The starting design is an antibody Fv that sits on two helices and their connecting loop in ChaB, a bacterial cation transport regulator. Its heavy chain (HC) makes most of the contacts, with the light chain (LC) at the edge. Nothing was tested in the laboratory: all structures and effects on binding are predictions.

Target sequence: MAFQSVDHLPQDAKELPEGAQQIFMTAFNSAESDGLSESGAMQVAWSSVTAEYERSESGEWKHKPDAKADRGPLGSMQSS

Starting design: VH: EVQLVQSGAEVKKPGASVKVSCKASGYTFTGSIIHWVRQAPGQGLEWIGYIIPNYGLTTYRRKFQGRVTMTADTSTSTVYMELSSLRSEDTAVYYCARERRGGDHFAYWGQGTLVTVSS VL: DVQVTQSPSSLSASVGDRVTITCRSSQSLKNLHGNDLLSWYLHKPGKAPQLLIYEGSNLESGVPDRFSGSGSGTDFTLTISSLQPEDFATYYCQQYSDSLFTFGQGTKVEIK

Modelled complex:
């Protein structure tokens, strides 16, 4: 019972940032293909999300800080 | 054939801990979820929680949060449930159970382990 | 939390009788796919529980077809069409719609 797109995720997972939604869906679908129940696959999916993302003090989901610092200016040759 | 074989009966004093094991036969251990259920004398079945052995993830009923710990040893296909700060009310038969692949229903059960908590 | 209540708490019946046991939930047990997340178990003293019915109405492999499950949403029934001597036991429904696996209080079936 795999999710075919992020639009089919449970409501609380739909509120995740787009990158976290993809992690959720991929982890859920992989766990189900391993033979886990829906309850187990849901727990695996959330655990996979919280490995990469955290809730800020404002309640907003944010990607955890990278280990590397990027010193180059983002978009130095680009205008947004 | 799926079989779940549990460790033997235990007698404990209040305040102690008990660790019950549940050994699964065969390669179906990974990719499964192992639940623990108990029945105290004169009471119905009570769900305690589960562990997902391949992922090391656990969920416990709120009543047991802080007193129960479930672990798995995938190399021996064994799950453990440890219950601490034992009370007389924890006297029960403890069962492990495994979900059928792809389902949330408990198709396979261990034989049960009697834990007696008495002064 | 989702609660389930069984009725009756106990009953006495003769071999050959039709027995029905009900399980009522405080809220719908359907998942997003419309499946009823409700199972029935049989439990005898000194033995492990045995799964009879899953997802409301599906008979577990190896369970005699005198057992059947019916109902949907909040109201479920386990039926034993012709009670046998080995069917005296306590029967439990279990809901898992909220990822917590809650058992009903049980129904004891005694053979006269």
């Amino acid at each position: 019972m795999a999710f075919q797109s992020v639009d089919h995720l449970p409501q609380d997972a739909k509120e995740l940032p787009e990158g976290a939604q993809q992690i959720f869906m991929t982890a859920f679908n992989s766990a189900e293909s391993d033979g886990l129940s829906e309850s187990g696959a849901m727990q695996v999916a959330w655990s996979s999300v919280t490995a990469e993302y955290e809730r800020s003090e404002s309640g907003e989901w944010k990607h955890k800080p990278d280990a590397k610092a990027d010193r180059g200016p983002l978009g130095s040759m680009q205008s947004s | 054939e799926v079989q779940l074989v549990q460790s033997g009966a235990e007698v404990k004093k209040p305040g102690a801990s008990v660790k019950v094991s549940c050994k699964a036969s065969g390669y179906t251990f990974t990719g499964s979820i192992i639940h623990w259920v108990r029945q105290a004398p004169g009471q119905g079945l009570e769900w305690i929680g589960y562990i997902i052995p391949n992922y090391g993830l656990t969920t416990y009923r709120r009543k047991f949060q802080g007193r129960v710990t479930m672990t798995a040893d995938t190399s021996t296909s064994t799950v453990y449930m440890e219950l601490s700060s034992l009370r007389s009310e924890d006297t029960a038969v403890y069962y492990c159970a495994r979900e059928r692949r792809g389902g949330d229903h408990f198709a396979y059960w261990g034989q049960g382990t009697l834990v007696t908590v008495s002064s | 939390d989702v609660q389930v209540t069984q009725s009756p708490s106990s009953l006495s019946a003769s071999v050959g009788d039709r027995v029905t046991i009900t399980c009522r939930s405080s809220q719908s047990l359907k998942n997003l796919h419309g499946n009823d997340l409700l199972s029935w178990y049989l439990h005898k003293p000194g033995k492990a529980p045995q799964l009879l019915i899953y997802e409301g109405s599906n008979l577990e492999s190896g369970v005699p077809d005198r057992f059947s499950g019916s109902g949907s949403g909040t109201d479920f029934t386990l039926t034993i069409s012709s009670l046998q001597p080995e069917d005296f036991a306590t029967y439990y429904c279990q809901q898992y719609s909220d990822s917590l696996f809650t058992f009903g209080q049980g129904t004891k079936v005694e053979i006269k």

Numbering is sequential along each chain, and antibody residues are marked HC or LC. HC Ile33, Ile52, Tyr55 and Leu57 cover a patch around target Leu36 and Val44, while HC Tyr50, Thr58 and Thr59 hydrogen-bond to target Gln43. CDR-H3 follows the target from Ser33 to Ser39. Each variant is compared with its parent sequence, the best design so far.

## Variant 1

Changing HC asparagine 54 to histidine, HC leucine 57 to threonine and HC threonine 59 to asparagine is predicted to be harmful. In the parent sequence, HC Leu57 rests against target Gln43, Val44 and Ser47, and HC Thr59 hydrogen-bonds to that glutamine. Either interaction may suffer, but the variant cannot be placed reliably.

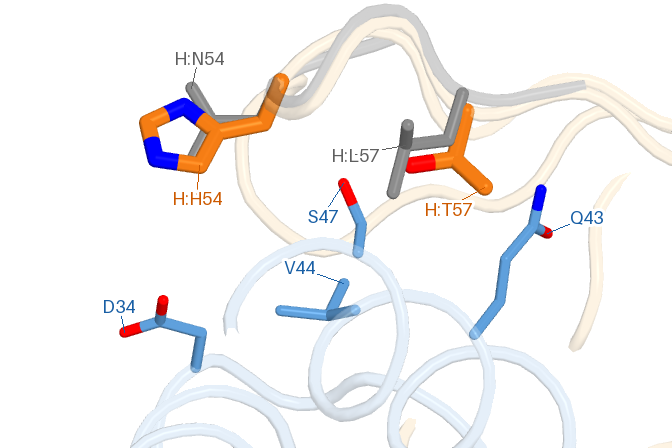
HC leucine 57 to threonine and asparagine 54 to histidine are overlaid on the parent pose (old side chains gray, new orange), with target Asp34, Gln43, Val44 and Ser47 in blue. In every panel, a dashed line is a polar contact in that particular model; some don't hold up in repeat predictions, and the text doesn't count them.

## Variant 2

HC glycine 102 to lysine with LC leucine 59 to arginine improves predicted binding, and both are kept. The lysine preserves a backbone hydrogen bond to target Gly35 and adds packing there. The arginine makes no lasting contact, so the lysine is the likelier contributor, though neither is tested alone.

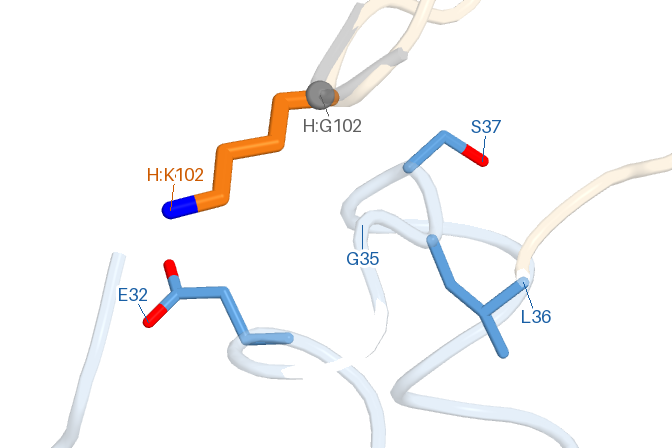
HC glycine 102 to lysine, with target Glu32, Gly35, Leu36 and Ser37.

## Variant 3

With HC threonine 30 to arginine and HC glycine 103 to glutamate, the variant ranks higher and becomes the parent sequence. The threonine only grazes target Asp34, whereas the longer, positive arginine forms a salt bridge with it, a plausible source of the gain. HC position 103 remains in marginal contact with target Ser37.

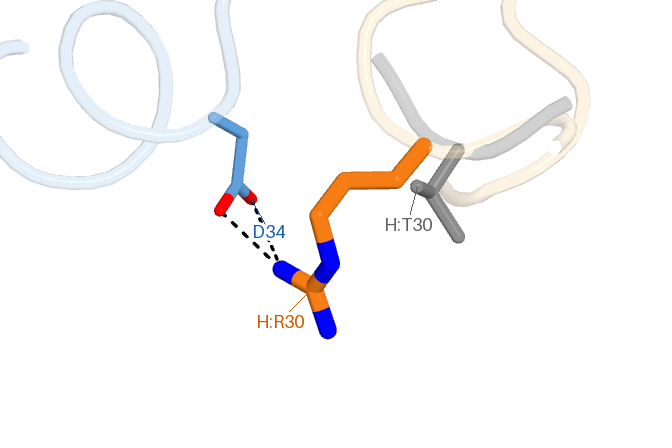
HC threonine 30 to arginine, with target Asp34.

## Variant 4

HC asparagine 54 to histidine and LC serine 99 to asparagine are together predicted to strengthen binding, and both carry forward. Old and new residues alike skim target Asp34 and Ser39, respectively, and LC Asn99 also brushes target Gln43. Such faint contacts do not explain the gain.

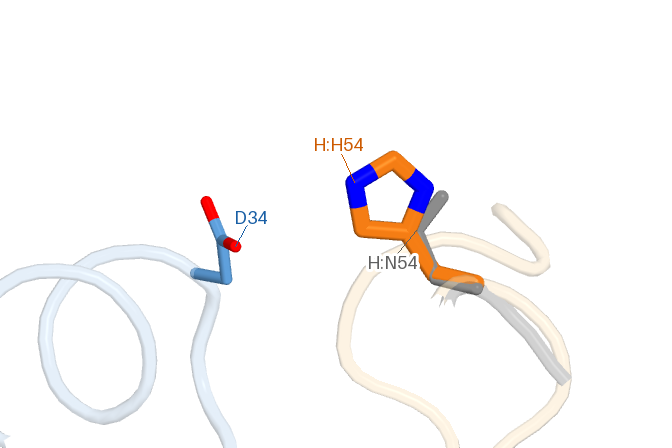
HC asparagine 54 to histidine, with target Asp34.

## Variant 5

Changing LC histidine 33 to lysine and LC asparagine 99 back to serine leaves predicted binding essentially unchanged, so the parent sequence stands. Both positions are peripheral here, losing only glancing contacts with target Glu38 and Gln43. Packing between HC Lys102 and target Glu32, present in the parent sequence, also disappears.

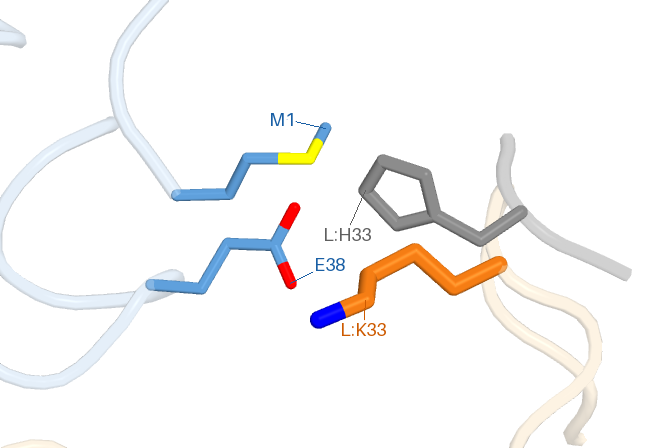
LC histidine 33 to lysine, with target Met1 and Glu38.

## Variant 6

HC lysine 102 to glycine with LC histidine 33 to serine scores below the parent sequence. Glycine keeps the backbone bond to target Gly35 but gives up the lysine's packing and its salt bridge to target Glu32. This may account for the drop, although the serine also loses a faint contact with target Glu38.

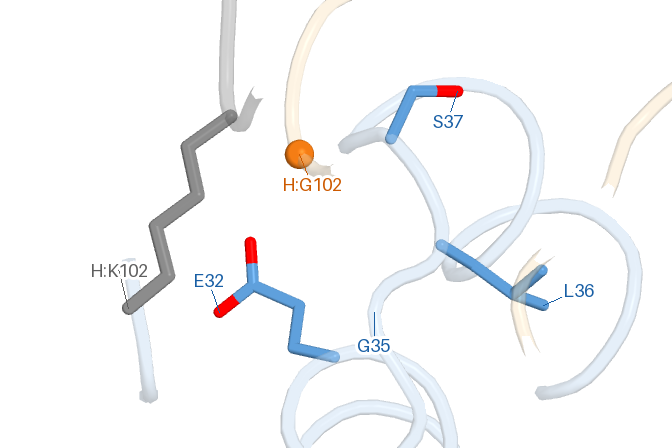
HC lysine 102 to glycine, with target Glu32, Gly35, Leu36 and Ser37.

## Variant 7

HC arginine 30 to tyrosine and HC leucine 57 to asparagine greatly reduce predicted binding. Tyrosine trades the salt bridge to target Asp34 for a hydrogen bond. Asparagine bonds to target Gln43 but abandons Val44 and Ser47, suggesting that a polar contact poorly replaces leucine's nonpolar cover.

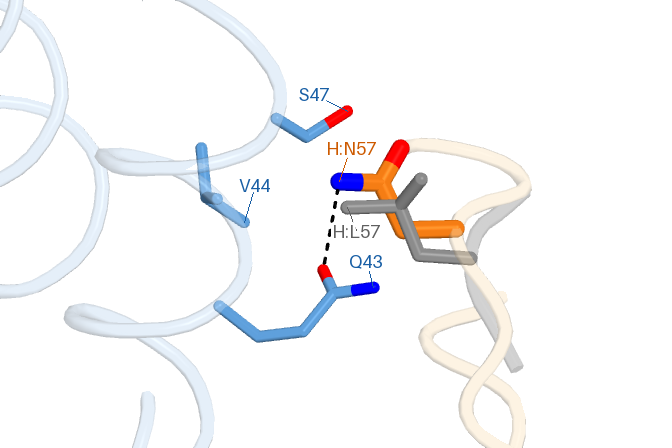
HC leucine 57 to asparagine, with target Gln43, Val44 and Ser47.

## Variant 8

The combination of LC histidine 33 to lysine, LC aspartate 98 to asparagine and LC phenylalanine 101 to tryptophan is predicted to be harmless, but is not adopted. None of these residues engages the target firmly before or after, and even the larger tryptophan only brushes target Ser39.

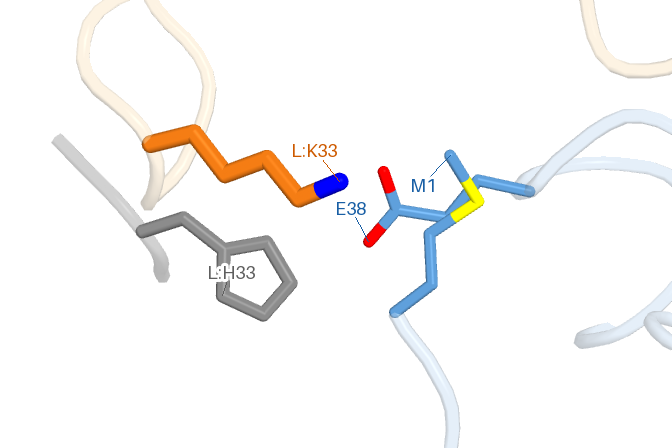
LC histidine 33 to lysine, with target Met1 and Glu38.

## Variant 9

LC leucine 29 to alanine, LC lysine 30 to tyrosine and LC tyrosine 96 to leucine are jointly predicted to be helpful, and all are retained. None gains a contact itself. Instead, LC Leu32 leaves target Pro10 and settles against Glu38 and Met42, its backbone hydrogen-bonding to the glutamate. The benefit may therefore come from repositioning CDR-L1.

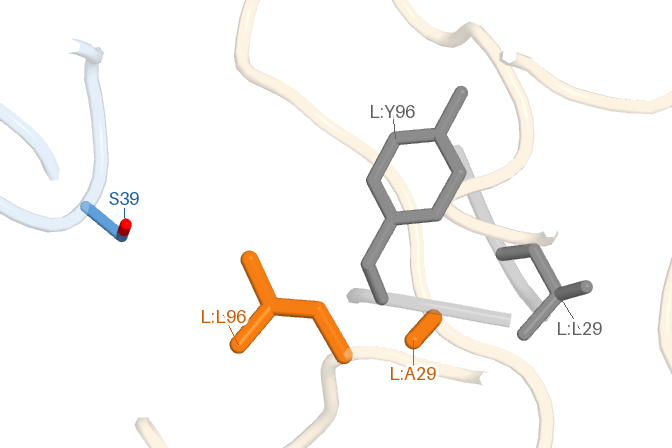
LC tyrosine 96 to leucine and leucine 29 to alanine, with target Ser39.

## Variant 10

With HC tyrosine 55 to valine, LC leucine 32 to tyrosine and LC leucine 96 to tyrosine, the design ranks far lower. In the parent sequence, HC Tyr55 lies against target Ala31, Leu36 and Val44 and hydrogen-bonds to Asp34, while LC Leu32 meets target Phe3, Glu38 and Met42. Valine lacks tyrosine's reach and hydroxyl, but without a dependable pose the cause remains uncertain.

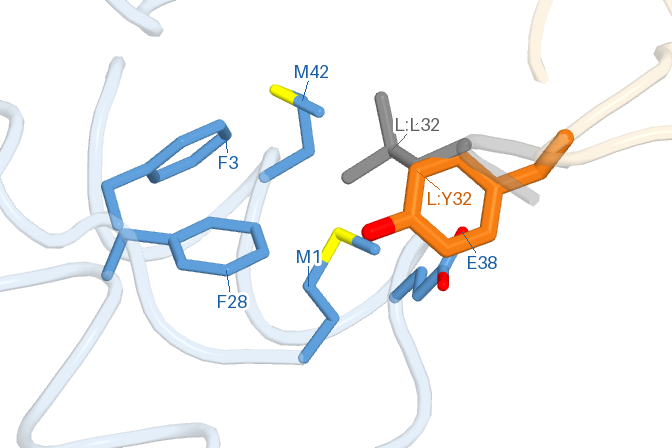
LC leucine 32 to tyrosine, overlaid on the parent pose, with target Met1, Phe3, Phe28, Glu38 and Met42.

## Variant 11

Changing HC glutamate 103 to threonine and HC aspartate 104 to threonine is predicted to weaken binding. The aspartate hydrogen-bonds to target Ser37 and Ser39, including the latter's backbone, as suits a carboxylate near the start of a helix. Losing these bonds probably matters more than replacing the marginal glutamate. LC Leu32 also loses much of its hold.

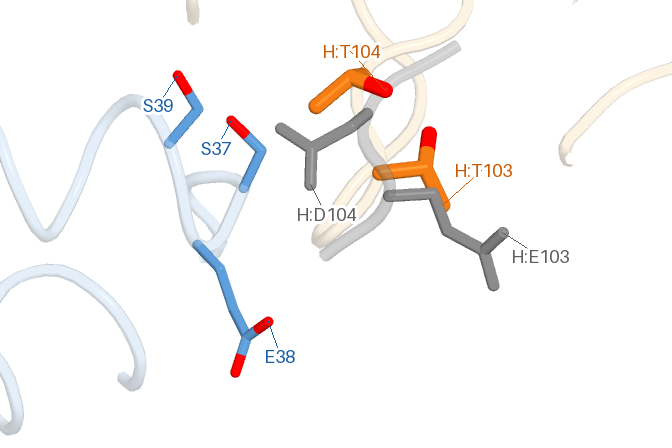
HC glutamate 103 and aspartate 104 to threonine, with target Ser37, Glu38 and Ser39.

## Variant 12

HC arginine 101 to threonine with HC lysine 102 to serine scores about level with the parent sequence, which stays. A hydrogen bond to the target Asp34 backbone and the salt bridge to target Glu32 vanish, while the threonine's packing and the serine's backbone bond maintain contact with target Gly35. Neither positive charge appears essential.

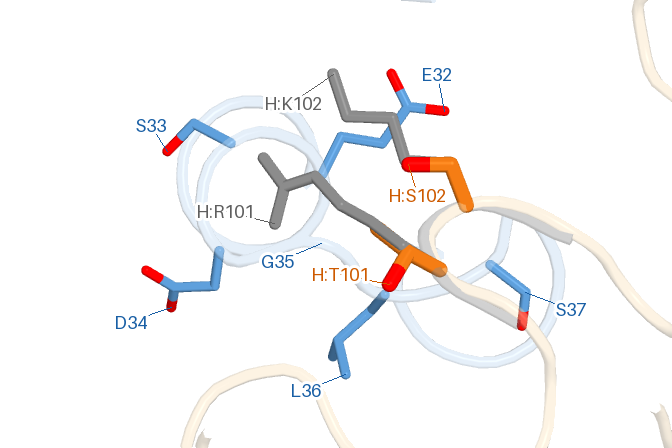
HC arginine 101 to threonine and lysine 102 to serine, with target Glu32 through Ser37.

## Variant 13

HC glycine 31 to isoleucine and HC leucine 57 to methionine are predicted to be very harmful together. Methionine reaches the same target residues as leucine, and isoleucine makes only faint contact, so local contacts explain little. Elsewhere, HC Arg30 and Asp104 lose packing and LC His33 loses a hydrogen bond to target Glu38, perhaps because the fit shifts.

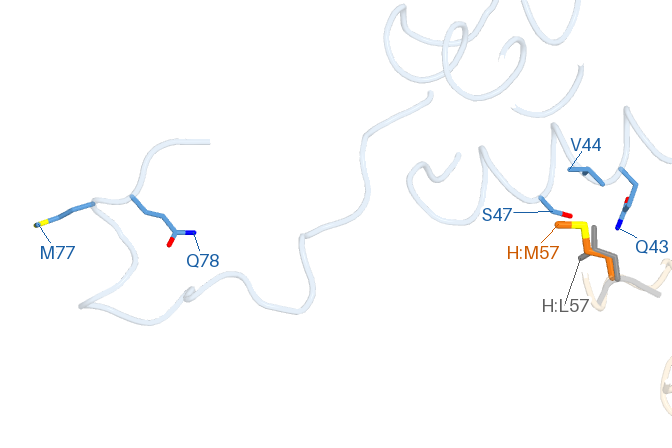
HC leucine 57 to methionine, with target Gln43, Val44, Ser47, Met77 and Gln78.

## Variant 14

After changing HC arginine 30 to threonine, LC leucine 32 to methionine and LC histidine 33 to lysine, predicted binding is about the same, and none is kept. The salt bridge to target Asp34 and the histidine's bond to target Glu38 are lost. Methionine preserves leucine's contacts and also reaches target Phe28, which may compensate.

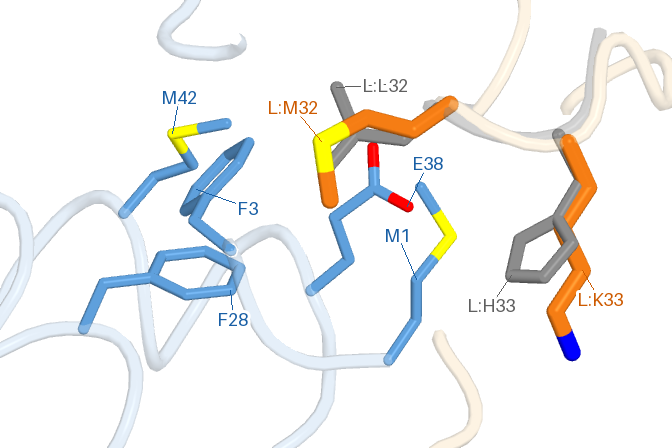
LC leucine 32 to methionine and histidine 33 to lysine, with target Met1, Phe3, Phe28, Glu38 and Met42.

## Variant 15

HC tyrosine 55 to asparagine with HC glycine 56 to glutamine scores far below the parent sequence. Asparagine still meets target Val44 but loses Ala31, Leu36 and the hydrogen bond to Asp34. The missing ring is a likely cause, although replacing the glycine could distort the loop even without a target contact.

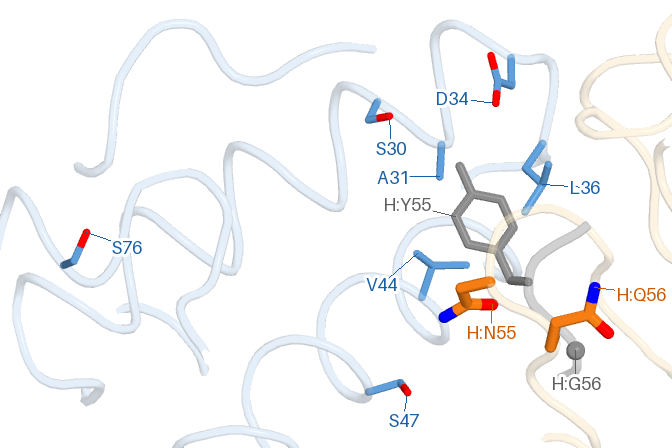
HC tyrosine 55 to asparagine and glycine 56 to glutamine, with target residues including Ala31, Asp34, Leu36 and Val44.

## Variant 16

Changing HC serine 32 to arginine and LC leucine 32 to lysine sharply reduces predicted binding. Lysine stays against target Glu38 but loses the backbone bond to it, along with the nonpolar contacts to target Phe3 and Met42. The bulky arginine may disturb its neighbors, since HC Arg30, Ile33 and Arg101 all lose contacts. New contacts from LC Tyr30 and Leu96 evidently do not compensate.

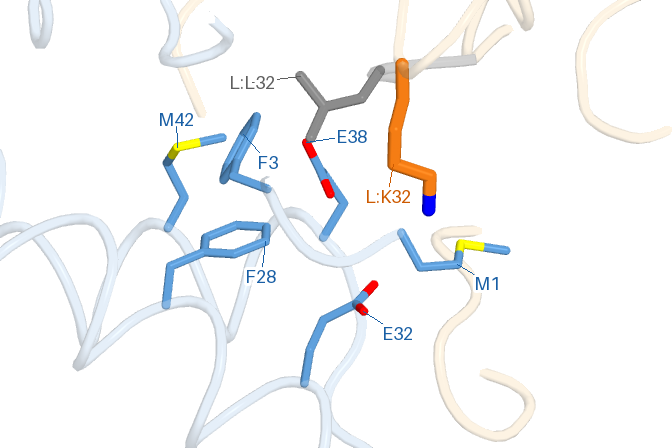
LC leucine 32 to lysine, with target Met1, Phe3, Phe28, Glu32, Glu38 and Met42.

## What the target favors

Variant 9 is the best design overall, ranking far above the start with a confidently predicted interface. It carries HC Arg30, His54, Lys102 and Glu103, and LC Ala29, Tyr30, Arg59, Leu96 and Asn99.

Final design: VH: EVQLVQSGAEVKKPGASVKVSCKASGYTFRGSIIHWVRQAPGQGLEWIGYIIPHYGLTTYRRKFQGRVTMTADTSTSTVYMELSSLRSEDTAVYYCARERRKEDHFAYWGQGTLVTVSS VL: DVQVTQSPSSLSASVGDRVTITCRSSQSAYNLHGNDLLSWYLHKPGKAPQLLIYEGSNRESGVPDRFSGSGSGTDFTLTISSLQPEDFATYYCQQLSDNLFTFGQGTKVEIK

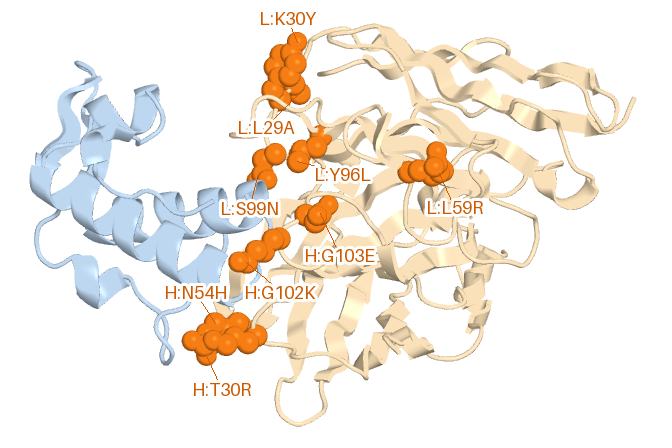
The final complex, with the target pale blue, the binder pale orange and side chains that differ from the start as orange spheres.

The predictions favor nonpolar cover for target Leu36 and Val44, supplied by an aromatic HC Tyr55 and aliphatic HC Ile33, Ile52 and Leu57. Around it they favor hydrogen bonds: HC Tyr50, Thr58 and Thr59 to target Gln43, acidic HC Glu99 and Asp104 to target Ser37, and the backbone of HC position 102 to target Gly35. Leucine or methionine at LC position 32 suits a second patch at target Phe3 and Met42. Positive side chains at HC positions 30 and 102 complement target Asp34 and Glu32, but appear replaceable in some combinations.

The substitutions to avoid, all judged alongside others, are smaller residues at HC position 55, polar residues or methionine at HC position 57, loss of the carboxylate at HC position 104, added bulk at HC positions 31 and 32, and lysine or tyrosine at LC position 32.